Client: The target is a rhodanese-like domain-containing protein from Halomonas, and the binder is a 64-residue minibinder. The starting design is the first reference, and each mutant is compared with the reference of the moment. How does this design sit?
Target sequence: MWPRLALTVVLFGPWVPAAGDAFNAEGYRLPPYRSAVTAPLEGATRLSTEGVYELLLQHGSAISLIDVTPLGWQDGVFLQAYPHLSLPGATWLPNVGSAALTPSWQAYFVDALDQLADGHPETPLVFFCRRDCWLSWNAARRARDLGYRRVYWYPDGIDGWQEAGHDQAAICPAPLGDHAALSLCQPSVRAR
Starting binder sequence: MRSPKTSFRDILLYLQRYGGQASAEEIKEYKKLLKKILKQNGFFDFLDDSIDDIVDYLIRQVLR

Backbone model:
Amino acid sequence: MWPRLALTVVLFGPWVPAAGDAFNAEGYRLPPYRSAVTAPLEGATRLSTEGVYELLLQHGSAISLIDVTPLGWQDGVFLQAYPHLSLPGATWLPNVGSAALTPSWQAYFVDALDQLADGHPETPLVFFCRRDCWLSWNAARRARDLGYRRVYWYPDGIDGWQEAGHDQAAICPAPLGDHAALSLCQPSVRAR
Amino acid sequence: MRSPKTSFRDILLYLQRYGGQASAEEIKEYKKLLKKILKQNGFFDFLDDSIDDIVDYLIRQVLR
């Protein structure tokens, strides 16, 4: 009988823990994802907004900024309701911060990181979303588990960047899957 | 007006190709269909986006 991982976690069902404290067997945070991130992240360097800014001043495009803010997905379409403002030059990988990924979302994450790193596991990768967002914590941990060795986690994310008065840019999600994905997103000029 | 058989994506591709020839009434009917598809599938509630805003935005993008 193959393992019943989803069924064996039923022991947590009757006394649903406080949101924000639940982890799966692999150590990824389970939903809900919008709460204070209280756990340390082994093997990743925590960055402040100033830390990200300094890293960009020193390394420019040699670092990869990775925005994991989630976005709805239906039948090959990302479900935007408005332009998404983020750190300029960031790669947007929606939905890769969930505790469990389907094979297609796993491949999306794996392939995107392989392209960004160009085969170099020492490539600096900075993961972020919004403040109080476990999705960036999960994504950073997932990158560590894949063997990437220079992983940064930016917990204040887009909110911290905006509050510091840094430039923002509209960015588009990296394409998922094959050439059939419909591209409707257009980047815009930076927000002030 | 005939909806594409199964896919949210196919409706948007159809509107991208033919939507400039569609009447306002036809566009309204496609908006209803797109909204129905999204309601049936449920949403990831982190975004707090309304189905109406999503469909209106996507329709504007394909009709540009």

Consultant: It lays three helices and a loop against the target's loops. In helix 1, the binder's F8, R9, L12 and L13 meet target residues from Q74 to L79 and around A180 and L182. L38 and N41 in helix 2 reach Q74, and F43, F44, F46 and L47 in the following loop cover L79, P70 and L71. In helix 3, I54 and Y57 line the stretch from L79 to P83, while Q61 and V62 rest on L184. All of this is computed: the structures are predicted, and the verdicts on binding are derived from those predictions, not from measurements.

Client: The first mutant is S7→R/Y57→W. What do those binder residues do in the reference?

Consultant: S7, in helix 1, only grazes the target's D75. Y57, in helix 3, lies against the target's Q80, A81, Y82 and P83. The mutant ranks worse in the prediction, so the reference stays. R7 still only grazes D75, despite the opposite charges, and W57 keeps Q80, A81 and Y82 but exchanges P83 for L184. The contacts don't clearly explain the drop, and the two mutations can't be separated.

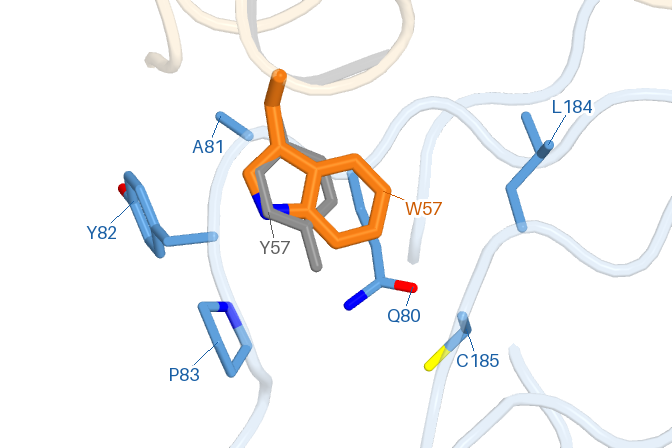
Close-up of Y57→W near the target's Q80, A81, Y82, P83 and L184, with the old side chain gray, the new one orange and the target's residues blue. Only one of the repeated predictions is pictured each time, with dashes for its possible hydrogen bonds; the discussion ignores those that don't recur across predictions.

Client: Next, F46→K/I54→M. One is in the loop, the other in helix 3?

Consultant: Yes. F46 sits against the target's R34 and P70, and I54 against its L79 and A81. Computed binding goes down, and the reference stands. M54 keeps both of its neighbors, but K46 has no lasting hold on the target, even though F43 picks up Q74. Position 46 is the likelier culprit, since a charged lysine is a poor replacement for an aromatic ring beside a proline and a positive arginine, but the pair leaves that unproven.

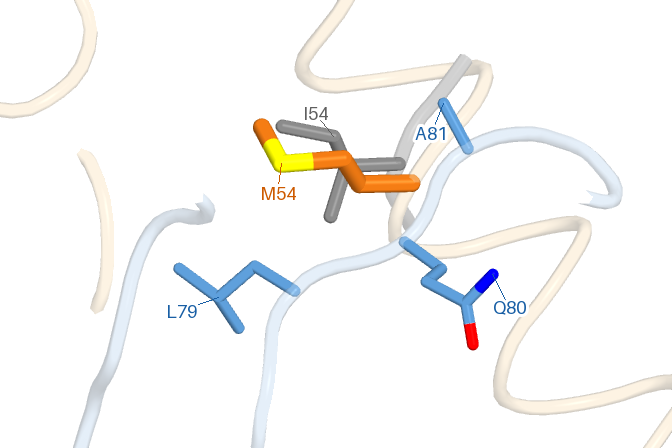
Close-up of I54→M beside the target's L79, Q80 and A81.

Client: What about F8→S/R9→V, two neighbors in helix 1?

Consultant: F8 packs against the target's Q74, V77 and L79, and its backbone hydrogen-bonds to D75. R9 lies along D75 and V77, and its side chain hydrogen-bonds to the backbone of A180. This mutant comes out far behind in the prediction, and the reference is kept. The modelled interface is too uncertain to read any new contacts. A plausible reason is that serine gives up most of the greasy surface of F8 while valine gives up the charge and hydrogen bonding of R9; which matters more is unknown.

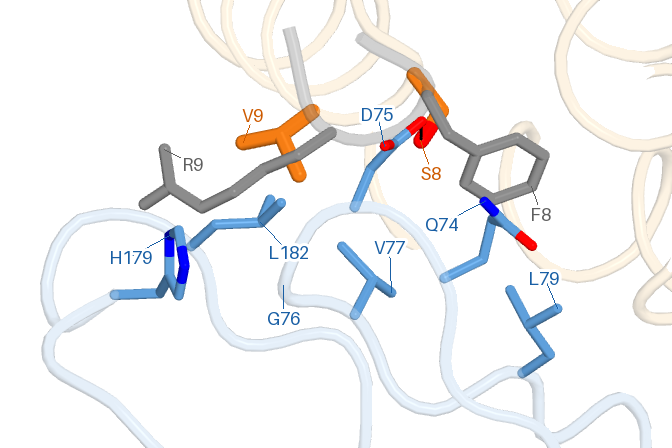
Close-up of F8→S and R9→V near the target's Q74, D75, V77, L79 and L182.

Client: Then L38→S/D49→V, in helix 2 and the loop.

Consultant: L38 covers the target's Q74 and L79, and D49 touches its A81. Computed binding drops sharply, so the reference doesn't change. Again the predicted placement is too unsure to say what S38 and V49 touch. Serine is smaller and more polar than leucine, which may cost packing on L79, but V49 could share the blame.

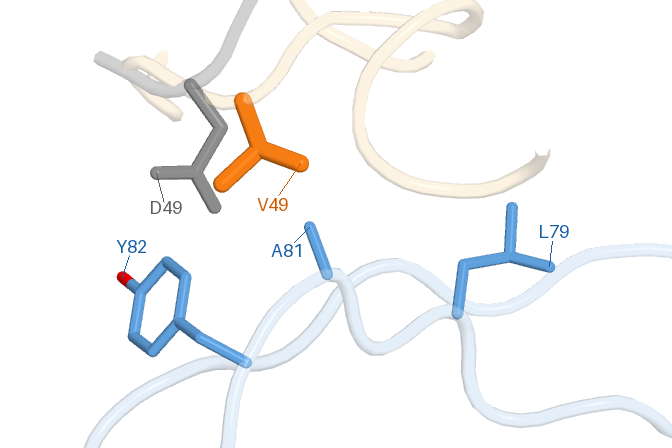
Close-up of D49→V near the target's L79, A81 and Y82.

Client: L47→T/Y57→N makes both residues smaller or more polar. Does the interface tolerate it?

Consultant: L47 rests on the target's P70 and L71, and Y57 on Q80, A81, Y82 and P83. The mutant ranks level with the reference, which is retained. T47 loses its hold on the target. N57 keeps A81 and gains a side-chain hydrogen bond to the backbone of Q80, while the binder's D53 now packs against Y82 and hydrogen-bonds to it. Those polar contacts may offset the lost packing.

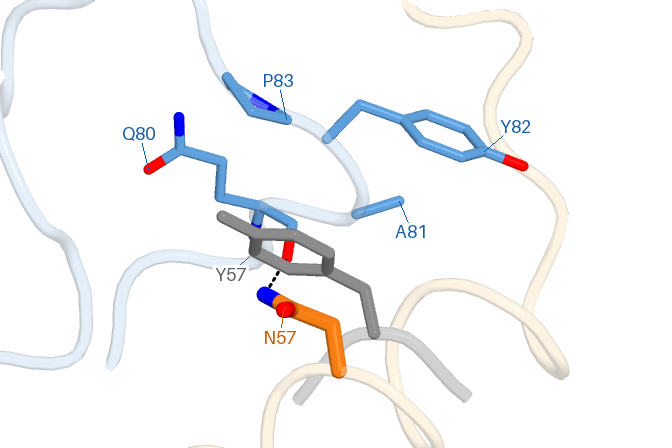
Close-up of Y57→N near the target's Q80, A81, Y82 and P83.

Client: F8→Y/F44→Y adds a hydroxyl to two phenylalanines. What is at stake?

Consultant: F8 has the contacts already described with Q74, V77, L79 and D75, and F44 sits on the target's P70. The prediction puts this mutant far behind, and the reference remains. Y8 keeps V77 and L79, its side chain gains a hydrogen bond to the backbone of Q80, and its own backbone now bonds to Q74 instead of D75. Y44 loses P70, R9 loses its packing on D75, and N41 loses its packing on Q74. The added polar groups may upset a greasy fit, though neither can be blamed alone.

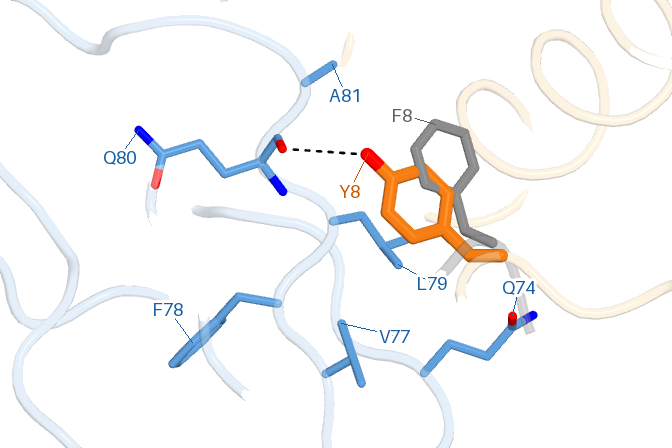
Close-up of F8→Y, with the old binder laid onto the new pose, near the target's Q74, V77, L79 and Q80.

Client: L58→W is a single mutation in helix 3. What does L58 touch?

Consultant: It skims the target's V77, F78, L79, Q80 and L184 without settling on any of them. The mutant ranks much worse, and the reference holds. Yet W58 looks busier: it packs against V77 and L184, and its side chain hydrogen-bonds to the backbone of F78. S7 also gains D75, while F46 lets go of R34 and Y57 of P83. The tryptophan's bulk probably disturbs its surroundings more than its own contacts repay.

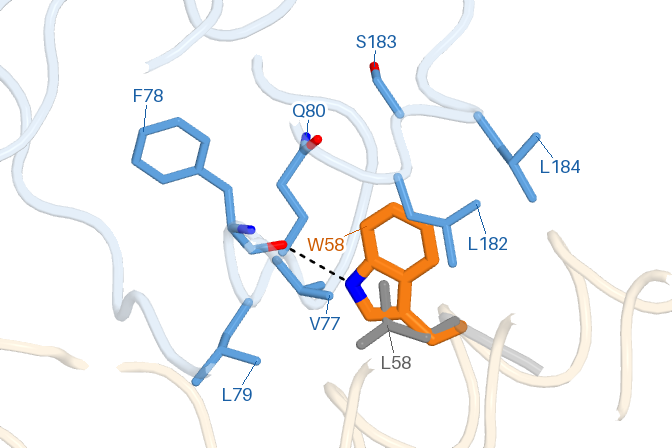
Close-up of L58→W near the target's V77, F78, L79, Q80 and L184.

Client: And L12→T/D53→E?

Consultant: L12, in helix 1, packs against the target's V77 and L182. D53, in helix 3, is only marginally near A81. Computed binding falls, so the reference is unchanged. T12 keeps L182 but loses V77, and E53 makes no lasting contact. Threonine's smaller, more polar side chain is the likelier cause, though the pair doesn't prove it.

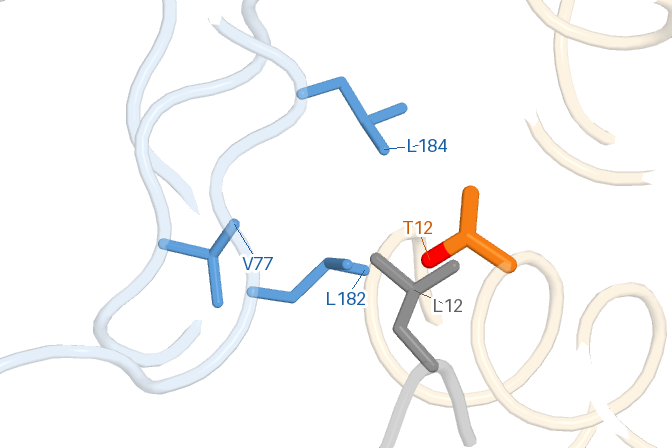
Close-up of L12→T near the target's V77, L182 and L184.

Client: Now F46→P/D49→A, both in the loop.

Consultant: F46 touches the target's R34 and P70, and D49 its A81. This mutant comes out ahead in the prediction and becomes the new reference. P46 keeps P70, gives up R34 and gains L71, while A49 only brushes A81. One possible reason is that alanine removes a charge beside a nonpolar residue, but proline may contribute as much or more.

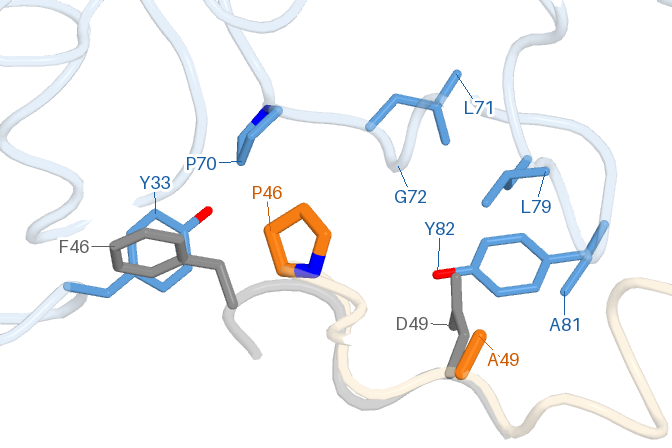
Close-up of F46→P and D49→A near the target's P70, L71, G72 and A81.

Client: On that new reference, L47→Y/Y57→M. Where do the two residues stand?

Consultant: L47 rests on the target's P70, and Y57 still covers Q80, A81, Y82 and P83. Computed binding falls a long way, and the reference keeps its place. Y47 moves to T69, and M57 holds only A81. L12 gains L182 and D53 a hydrogen bond to Y82, without rescuing the mutant. Methionine has neither tyrosine's ring nor the hydrogen-bonding group that asparagine offered here, which may matter, but Y47 could be equally to blame.

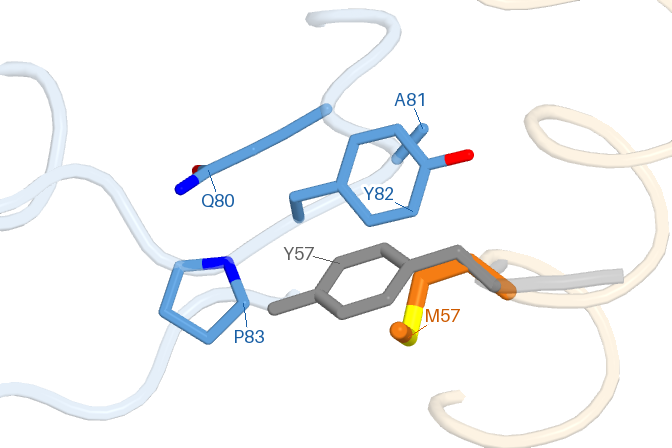
Close-up of Y57→M near the target's Q80, A81, Y82 and P83.

Client: L58→Q/V62→A changes two helix 3 residues at once. What do they start from?

Consultant: L58 skims the target's surface between V77 and Q80 and near L184, while V62 packs against L184. The mutant ranks better and takes over as the reference. Q58 packs against L79, and its side chain hydrogen-bonds to the backbone of Q80. A62 only grazes L184, but L12 now reaches it, and F43 and P46 both gain G72. In exchange, F8 loses its packing on Q74 and N41 its hydrogen bond there. Glutamine may suit a spot with exposed backbone to bond, though the gain belongs to the pair.

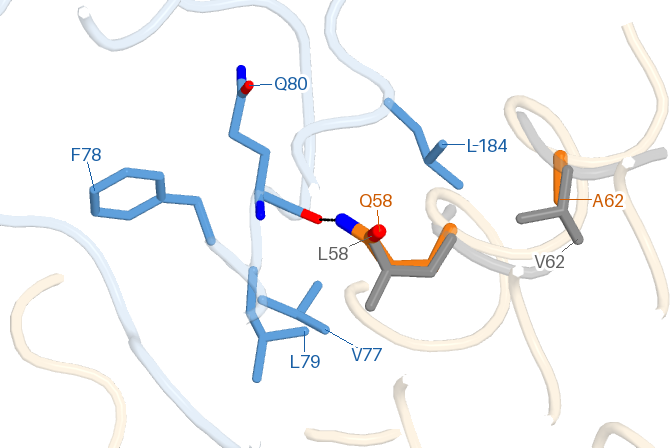
Close-up of L58→Q and V62→A near the target's V77, L79, Q80 and L184.

Client: Back to helix 1 with F8→L alone. What does F8 hold in this reference?

Consultant: It packs against the target's D75 and L79, and its backbone hydrogen-bonds to D75. Computed binding goes up, and L8 is carried forward in the new reference. L8 packs against Q74, V77 and L79, without the backbone hydrogen bond. Leucine stays greasy but is smaller than phenylalanine, which may let it settle better here.

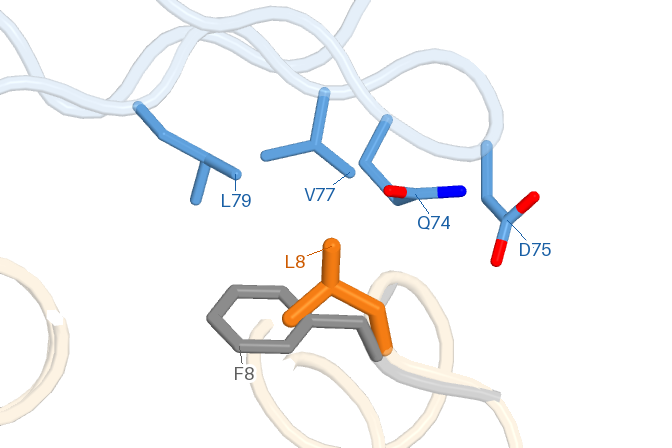
Close-up of F8→L near the target's Q74, D75, V77 and L79.

Client: Q58→S shortens the side chain that bonds to Q80. Does that matter?

Consultant: Q58 packs against the target's L79 as well as bonding to the backbone of Q80. The prediction sees no real difference, so the reference stays with Q58. S58 merely skims L79, Q80 and L184. Meanwhile L8 packs against D75 and regains the backbone hydrogen bond to it, but loses Q74. The glutamine's own contacts therefore seem dispensable, perhaps because a small polar residue also fits.

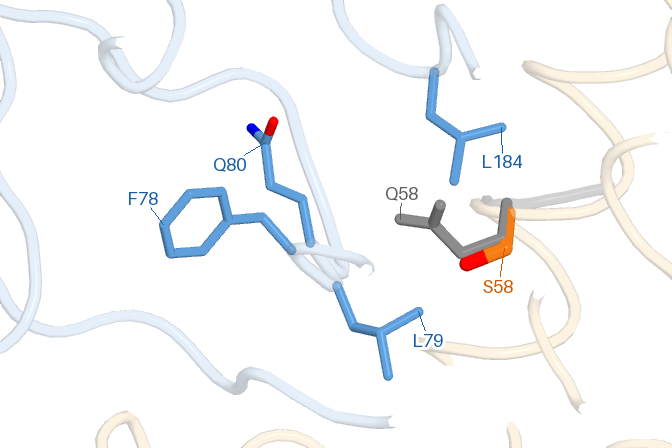
Close-up of Q58→S near the target's F78, L79, Q80 and L184.

Client: P46→H, in the loop, is another single mutation. What does P46 cover?

Consultant: The target's P70, L71 and G72. The mutant ranks far worse, and the reference is untouched. H46 keeps P70 and turns to Y33, losing L71 and G72. Nearby, F43 loses G72, L47 loses T69 and Q58 loses L79, outweighing new contacts from L12 to V77, L38 to L79 and Q58 to the backbone of F78. Histidine is more polar and less rigid than proline, which may loosen this part of the loop.

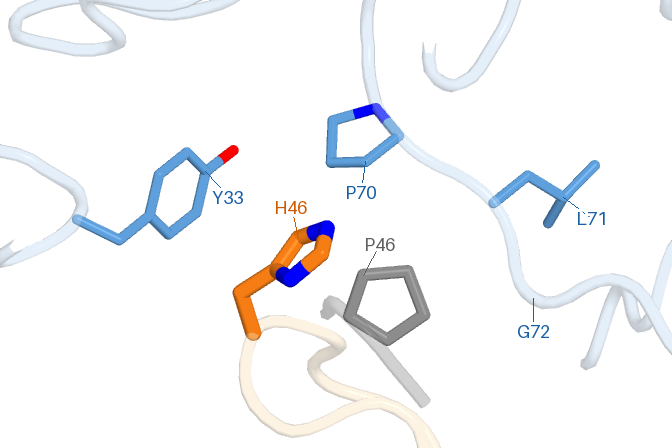
Close-up of P46→H near the target's Y33, P70, L71 and G72.

Client: And F43→V, close by in the same loop?

Consultant: F43 packs against the target's G72, Q74 and L79. Computed binding drops heavily, and the reference stays as it is. V43 only brushes L79, P46 loses G72, and L47 loses both T69 and P70. L12 gains V77, L38 gains L79 and N41 a hydrogen bond to Q74, but these don't compensate. Valine is probably too small to fill the space of the phenylalanine ring.

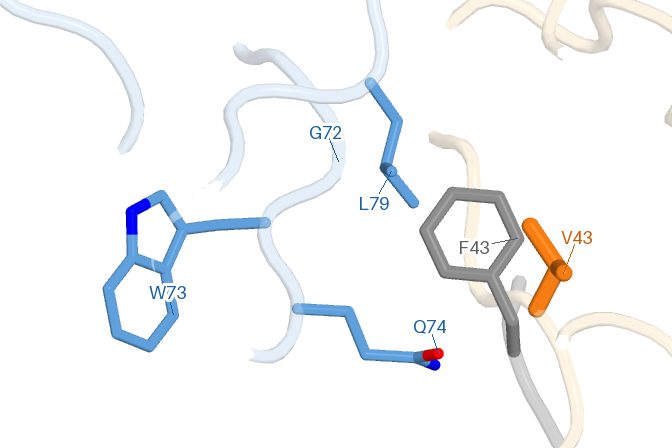
Close-up of F43→V near the target's G72, W73, Q74 and L79.

Client: Which design is best overall, and what does this target want from a binder?

Consultant: The best is the reference carrying F8→L, F46→P, D49→A, L58→Q and V62→A, predicted to bind far better than the starting design.
Final binder sequence: MRSPKTSLRDILLYLQRYGGQASAEEIKEYKKLLKKILKQNGFFDPLDASIDDIVDYQIRQALR

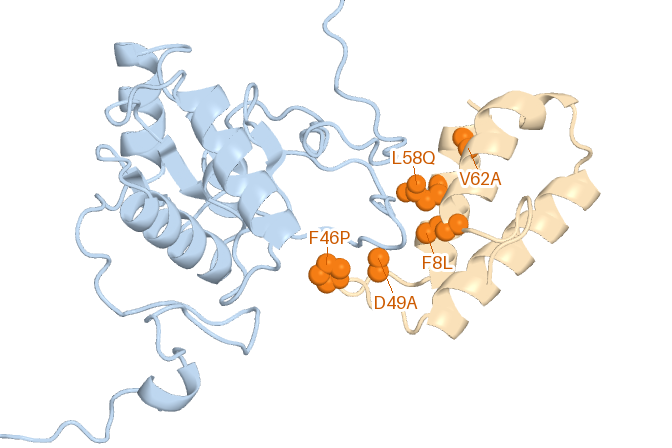
The whole final complex, target pale blue and binder pale orange, with the side chains that differ from the start as orange spheres.

The predictions favor a greasy, well-filled loop. Position 43 needs a large aromatic side chain over the target's G72, Q74 and L79, and position 46 favors proline against P70, L71 and G72; avoid valine at 43 and histidine at 46. In helix 1, position 8 favors leucine over phenylalanine, facing Q74, V77 and L79. Serine and tyrosine there both belong to mutants that fare far worse, but never alone. Position 58 favors a modest polar residue, glutamine or serine, and not tryptophan.

Other lessons are less certain because mutations came in pairs. Keeping L12, L38 and R9 looks prudent, as does small alanine at 49 and 62. At 57, tyrosine is the safe choice along Q80 to P83, although asparagine may be tolerated. L13, N41, Q61 and R64 also touch the target, but no mutant tests them. Above all, more contacts don't guarantee better predicted binding, as W58 shows.